Student: The target is a plasmid stabilization system protein from Gloeobacter kilaueensis. Its site spans the N-terminal residues and the helices that follow.

Target: MIIAPEALEDLETIYSGIAADNPAAAVAFVQDLTNQLEKLAVLGITGASREWVSPGLRAFPYRERCFYFRIDDDSFVLLRVLHGKQDVTSQFAE

Starting minibinder: SELEEEKERIVEIFARATKTFKKAVETIKEKYAGNEEKAEEEIKKLTKGFKMLFAWASQAYEHIEEEEEEEEREEQ

Modelled complex:
Amino acid sequence: MIIAPEALEDLETIYSGIAADNPAAAVAFVQDLTNQLEKLAVLGITGASREWVSPGLRAFPYRERCFYFRIDDDSFVLLRVLHGKQDVTSQFAE
Amino acid sequence: SELEEEKERIVEIFARATKTFKKAVETIKEKYAGNEEKAEEEIKKLTKGFKMLFAWASQAYEHIEEEEEEEEREEQ
Repeated sequence: MIIAPEALEDLETIYSGIAADNPAAAVAFVQDLTNQLEKLAVLGITGASREWVSPGLRAFPYRERCFYFRIDDDSFVLLRVLHGKQDVTSQFAE
Repeated sequence: SELEEEKERIVEIFARATKTFKKAVETIKEKYAGNEEKAEEEIKKLTKGFKMLFAWASQAYEHIEEEEEEEEREEQ
């Protein structure tokens, strides 16, 4: 599994937003997200197409977030981890 | 180069996470002043999450270094 810098920043922001007030919740949330991402990569789950937003873009909703990724030659590449109500079009536009 | 800028971005993201981690440790020590066992327990949980972020940052950085090596070979 490959994590793009913007996805890393998304994950950091989620962790940091919880950790100061509730460290146990921050750990549990990051562990839960990591487990789900590993399942997607291992099982070859391709999610739903978002081709009209960006070529090859895939989406998988999970809890209050949505994972945006692509699959490059059998590599799962995590691109973003956004809140489920965010407008994805602006995040992948030029 | 674009790949060098991406590596710098990863370093900056991890630097922010480290700063937040240090602040959270201080917050836990203040919140549980007088109960060192509880403070230590919470800090262990926080540290586990921070280590996961470090692992992800390391993977992203190493992948960019692999891309740089491939580009150098292809340009020769």

Tutor: Structures and binding effects alike are predicted from modelled interfaces, not measured. The binder uses two helices: the first faces a row of target glutamates, the second a more hydrophobic surface.

Student: The first round is R9→E + I13→L. Binder R9 forms salt bridges with target E6 and E9; I13 touches target L8, E9 and E12. Should I expect binding to stay intact, or change?

Tutor: Expect a large change for the worse, so the starting sequence remains the working design. No reliable pose emerges. A glutamate facing glutamates may be repelled, though either mutation could be responsible.

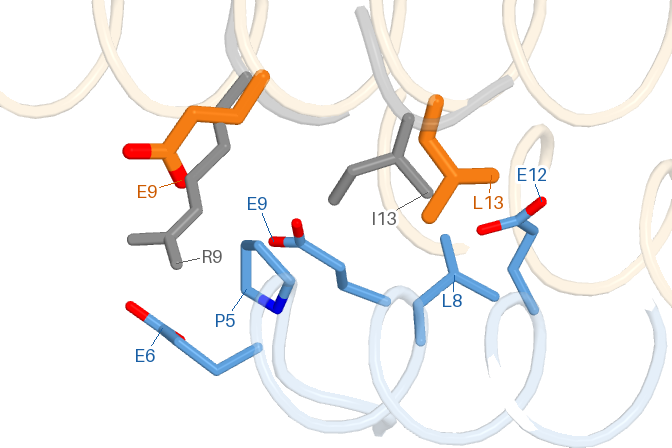
R9→E + I13→L beside target E6, L8, E9 and E12, with old side chains gray, new ones orange and target residues blue. Here and below, any dashes link polar atoms that lie close in one sampled model; the text follows the consensus of the predictions, so the two can differ.

Student: In I13→T + G49→I, I13 has those same partners, and G49 grazes target Y15 and V27. Is it true that binding would be unaffected?

Tutor: No, predicted binding rises, and both mutations are kept. The pose shifts: binder T13 meets target P5 and L8, while I49 reaches target V27, V30 and Q31. Isoleucine plausibly fills space that glycine leaves empty.

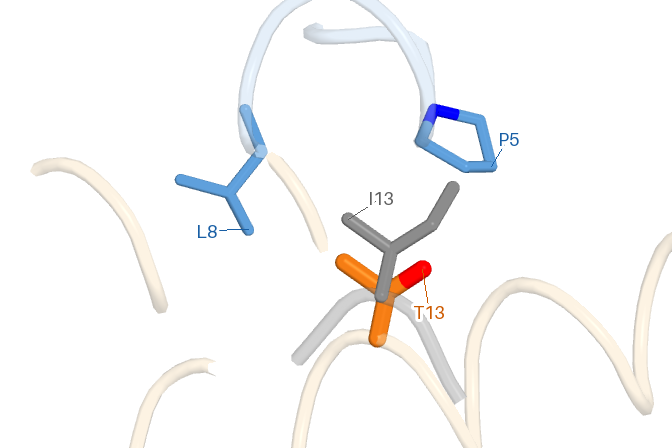
I13→T near target P5 and L8, with the old binder laid onto the new pose.

Student: Does W56→F + Q59→G favour or disfavour binding? On the second helix, W56 lies against target M1, I3, T34, L37 and E38, and Q59 hydrogen-bonds to the backbone of target M1.

Tutor: It strongly disfavours predicted binding. F56 gains a backbone hydrogen bond with target I3 but misses T34 and L37, and G59 makes no lasting contact. Both the smaller ring and glycine's flexibility may contribute.

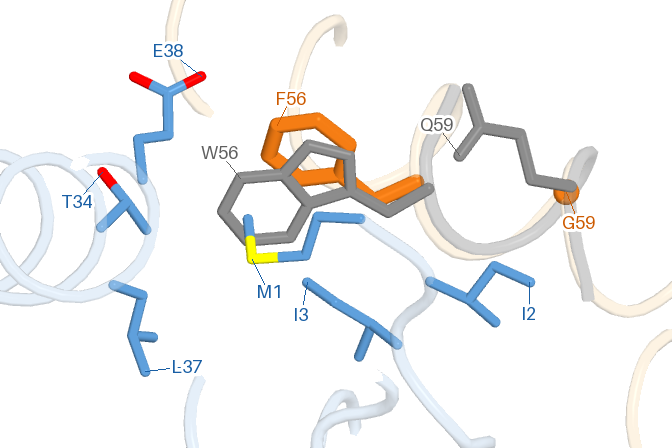
W56→F + Q59→G with target M1, I3, T34, L37 and E38.

Student: Evaluate R16→Q + L53→M. R16 touches target E9 and forms a salt bridge with E12; L53 rests on target L8.

Tutor: Predicted affinity decreases. In a shifted pose, both new residues touch target E12, and M53 also reaches target Y15. Losing a positive charge beside the glutamates is a likely cost.

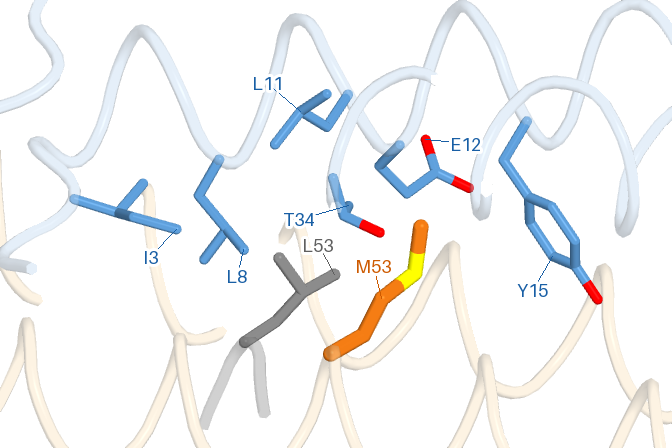
L53→M among target L8, L11, E12 and Y15.

Student: Should I expect T20→Y + W56→L to leave binding intact? T20 hydrogen-bonds to target E12, and W56 spans target M1, I3, T34, L37 and E38.

Tutor: Expect it to become much weaker. The binder shifts, with Y20 on target S16 and L56 touching only target I3. The lost hydrogen bond and reduced packing probably both matter.

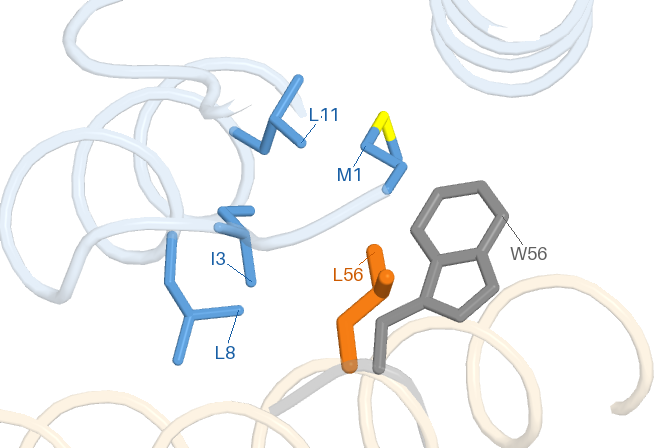
W56→L near target M1, I3, L8 and L11, with the old binder laid onto the new pose.

Student: Is it true that I10→K + Y32→D would leave binding unaffected? I10 only brushes target P5, and Y32 skims target N22, P23 and A24.

Tutor: No, computed binding drops sharply. Neither replacement holds a contact, and binder R16 loses its bridge to target E12. The new charges might disturb the binder's own packing; the local contacts explain little.

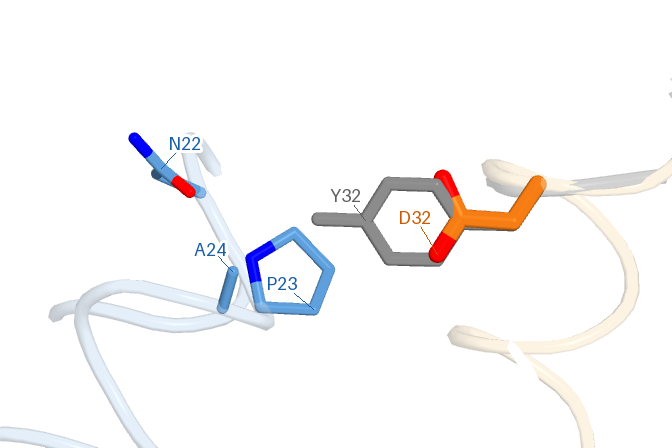
Y32→D beside target N22, P23 and A24.

Student: Comment on M52→V + A60→R. M52 leans on target E38, while A60 hardly reaches target I2 and I3.

Tutor: The pair disfavours binding in the model. R60 touches target I2, but V52 has no stable partner. Valine may be too short here, and suits helices less well than methionine.

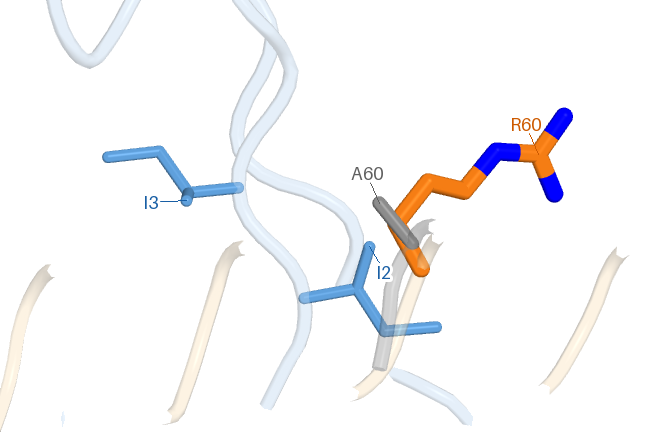
A60→R beside target I2 and I3.

Student: Evaluate A17→Y + A24→V, both on the first helix. A17 grazes target L8 and E12; binder A24 sits against target Y15.

Tutor: Predicted affinity falls steeply, with no dependable pose. One or both larger side chains may crowd the interface.

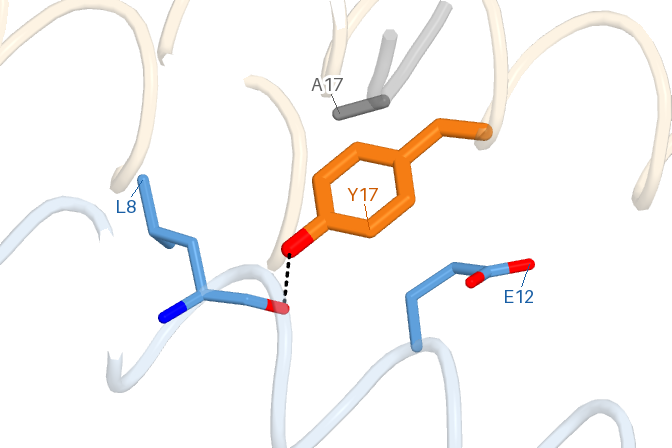
A17→Y with target L8 and E12.

Student: Would E42→I + L46→D preserve binding or change it? E42 touches target A24, and L46 touches target Y15 and V27.

Tutor: The predicted change is for the worse. I42 still meets target A24; D46 touches target V27 and hydrogen-bonds to Y15. That bond may not repay the cost of putting a charge against hydrophobic residues.

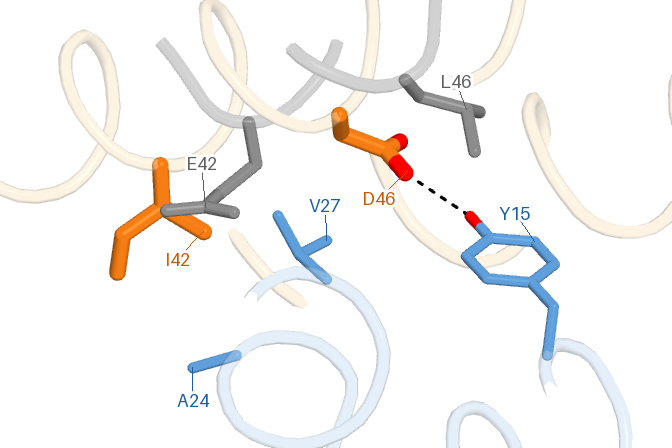
E42→I + L46→D near target Y15, A24 and V27.

Student: Is binding unaffected by A17→L + I64→V? A17 lightly brushes target L8 and E12, and I64 has no regular target partner.

Tutor: No, predicted binding rises greatly, and both mutations join the working design. L17 settles against target E12, while V64 stays out of contact. Target E9 gains a hydrogen bond from binder T13 and a salt bridge from binder R16, though some second-helix contacts lapse. Leucine may seat the first helix better, but its effect isn't isolated.

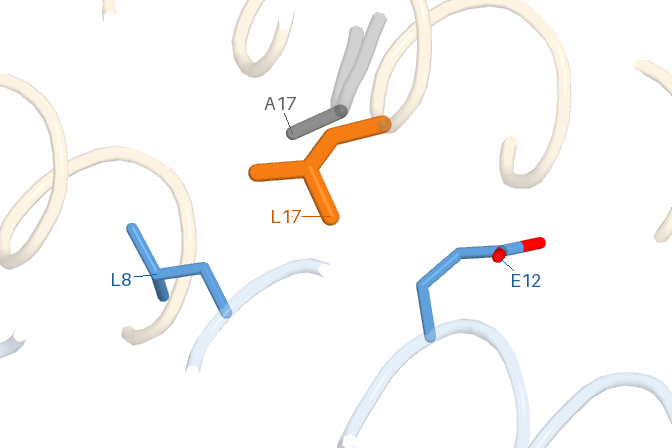
A17→L with target L8 and E12.

Student: Does R9→L + Y32→W favour or disfavour binding? R9 now touches target P5 and bridges to E6; Y32 just reaches target A24.

Tutor: It does neither in the prediction, and isn't kept. L9 retains target P5, and W32 finds no steady partner. That salt bridge seems dispensable here.

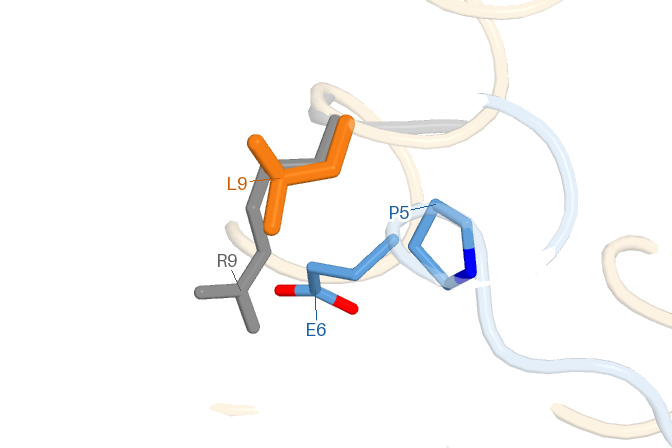
R9→L beside target P5 and E6.

Student: Evaluate L46→V + S58→I. L46 contacts target Y15 and V27; S58 makes no consistent target contact.

Tutor: Predicted affinity increases, and both mutations carry forward. V46 keeps the same partners and I58 gains none, so the contacts don't explain the improvement.

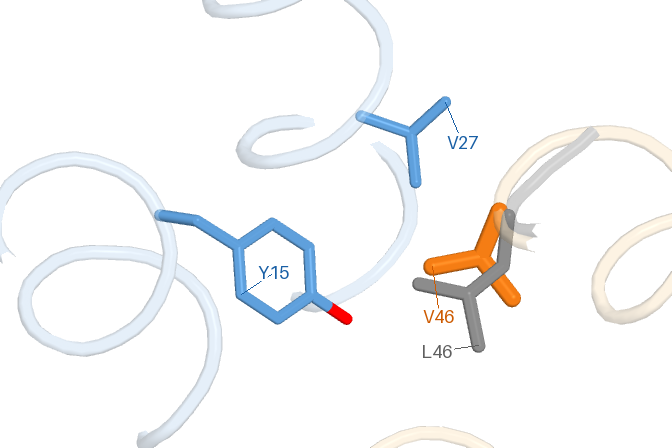
L46→V beside target Y15 and V27.

Student: Should I expect T27→I + W56→F to change binding? T27 grazes target P23, and W56 now covers target M1, I3, L8 and T34.

Tutor: Expect a change for the worse. I27 only skims target A19 and P23, while F56 keeps target M1 and I3 alone. Phenylalanine seems too small to span the patch.

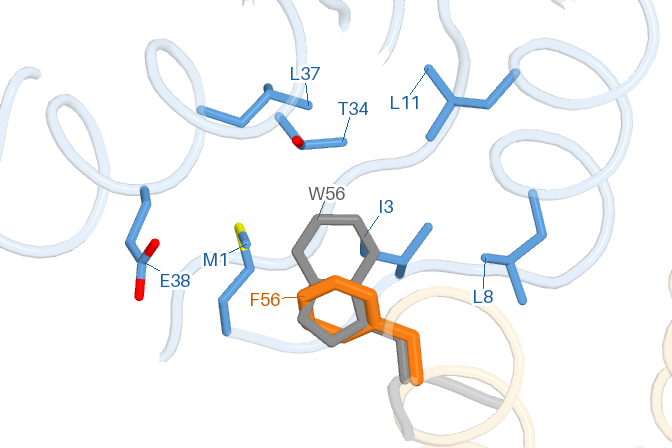
W56→F among target M1, I3, L8 and T34.

Student: Would R9→L + W56→I leave binding unaffected? R9 engages target P5 and E6; W56 covers target M1, I3, L8 and T34.

Tutor: No, modelled binding drops greatly, and no trustworthy pose remains. Since R9→L is tolerated in an earlier round, suspicion falls on losing tryptophan.

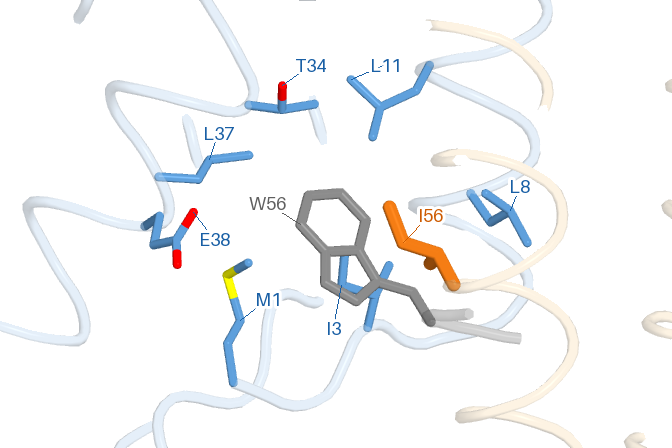
W56→I among target M1, I3, L8 and T34.

Student: Comment on W56→I + A60→T. W56 covers that same patch, and A60 brushes target I3.

Tutor: It strongly disfavours predicted binding. I56 holds only target I3 and L8, while T60 hydrogen-bonds to the backbone of target I3. That bond apparently cannot replace the broad indole ring.

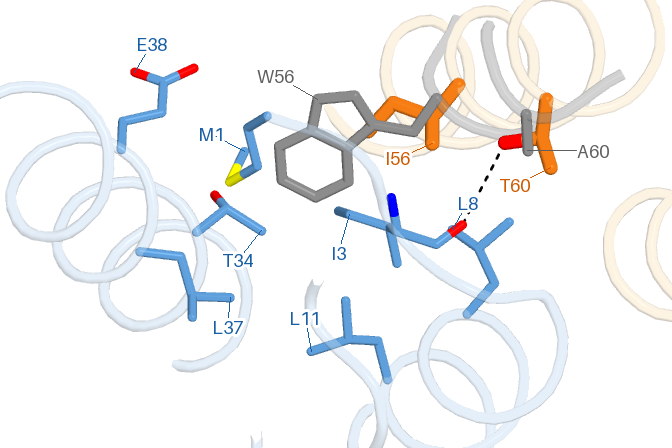
W56→I + A60→T with target M1, I3, L8 and T34.

Student: How does L17→S + A24→L affect affinity? L17 rests on target E12, and binder A24 on target Y15.

Tutor: Computed affinity decreases sharply. S17 scarcely reaches target E12, L24 contacts target Y15, A19 and P23, and binder T13 loses its hydrogen bond to target E9. Removing bulk at one spot and adding it at another may unseat the helix.

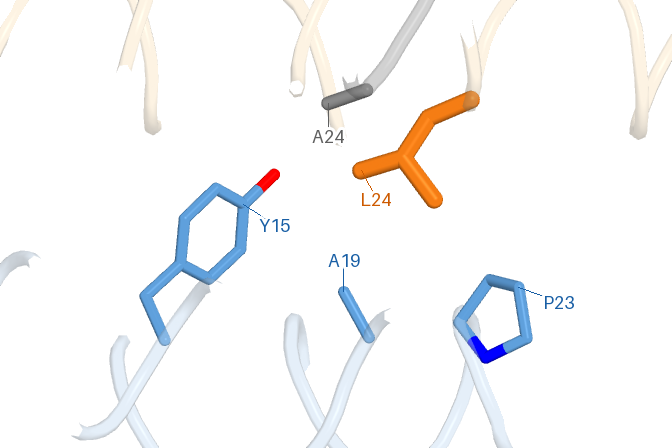
A24→L near target Y15, A19 and P23.

Student: Should binding stay intact with R16→Q + F50→Y? R16 bridges to target E9 and E12 and hydrogen-bonds to target T13; F50 touches target Y15.

Tutor: It is predicted to become far weaker, with no credible pose. Glutamine cannot form those salt bridges, and tyrosine's added hydroxyl may also fit poorly.

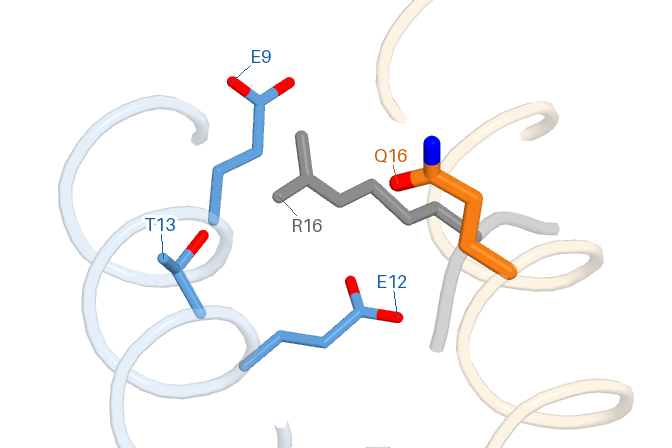
R16→Q with target E9, E12 and T13.

Student: Is it true that R16→L + V46→E would make no difference? R16 engages target E9, E12 and T13; V46 meets target Y15 and V27.

Tutor: No, predicted binding falls a long way, and the pose is uncertain. Both mutations look mismatched: a hydrophobic side chain faces acids, and an acid faces a hydrophobic patch.

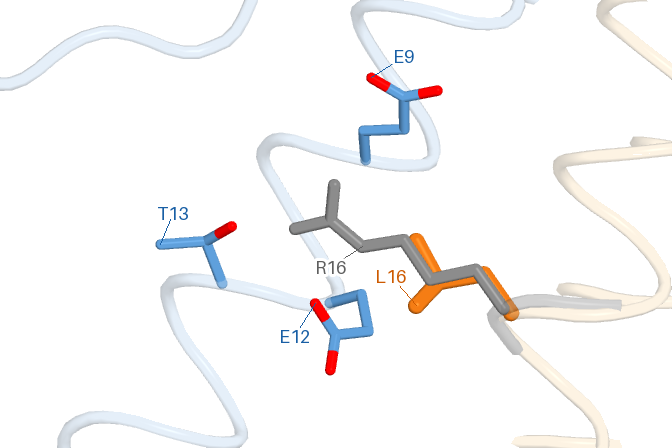
R16→L with target E9, E12 and T13.

Student: Does E6→F + A24→L favour or disfavour binding? Binder E6 grazes target P5, and binder A24 lies against target Y15.

Tutor: It heavily disfavours modelled binding, leaving no reliable pose. Crowding at binder position 24 would fit the other rounds that enlarge it, though F6 may contribute.

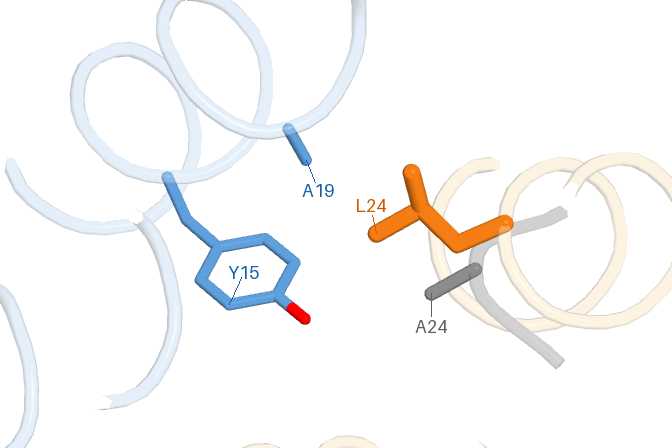
A24→L beside target Y15 and A19.

Student: Which design comes out best?

Tutor: The one carrying I13→T + A17→L + L46→V + G49→I + S58→I + I64→V, predicted to bind far better than the start, with a confidently modelled interface.

Its sequence: SELEEEKERIVETFARLTKTFKKAVETIKEKYAGNEEKAEEEIKKVTKIFKMLFAWAIQAYEHVEEEEEEEEREEQ

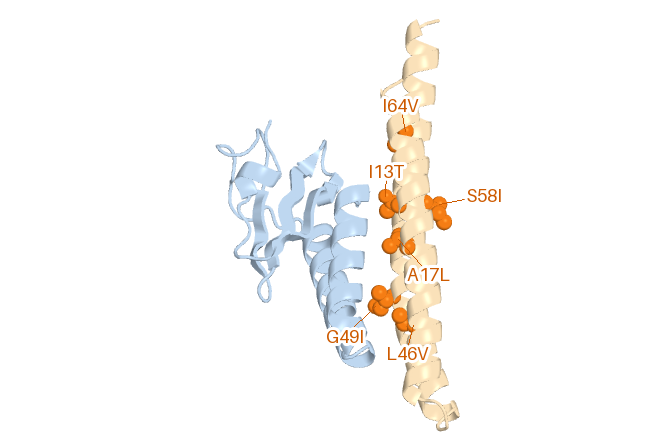
The whole final complex, with the target pale blue, the binder pale orange and side chains that differ from the start as orange spheres.

Student: What does this target want from a binder?

Tutor: The mutations come in pairs, so individual roles are inferred. On the binder's first helix, the predictions favour arginine at 16 to pair with target E9 and E12, threonines at 13 and 20 to hydrogen-bond to those glutamates, leucine at 17 against target E12, and a small alanine at 24 against target Y15.

On the second helix, they favour tryptophan at 56 across target M1, I3, L8 and T34, a compact hydrophobic residue at 46 against target Y15 and V27, and isoleucine at 49 beside target Q31. They argue against shrinking binder W56, removing the charge of R16, enlarging position 24, or placing an acid at 9 or 46.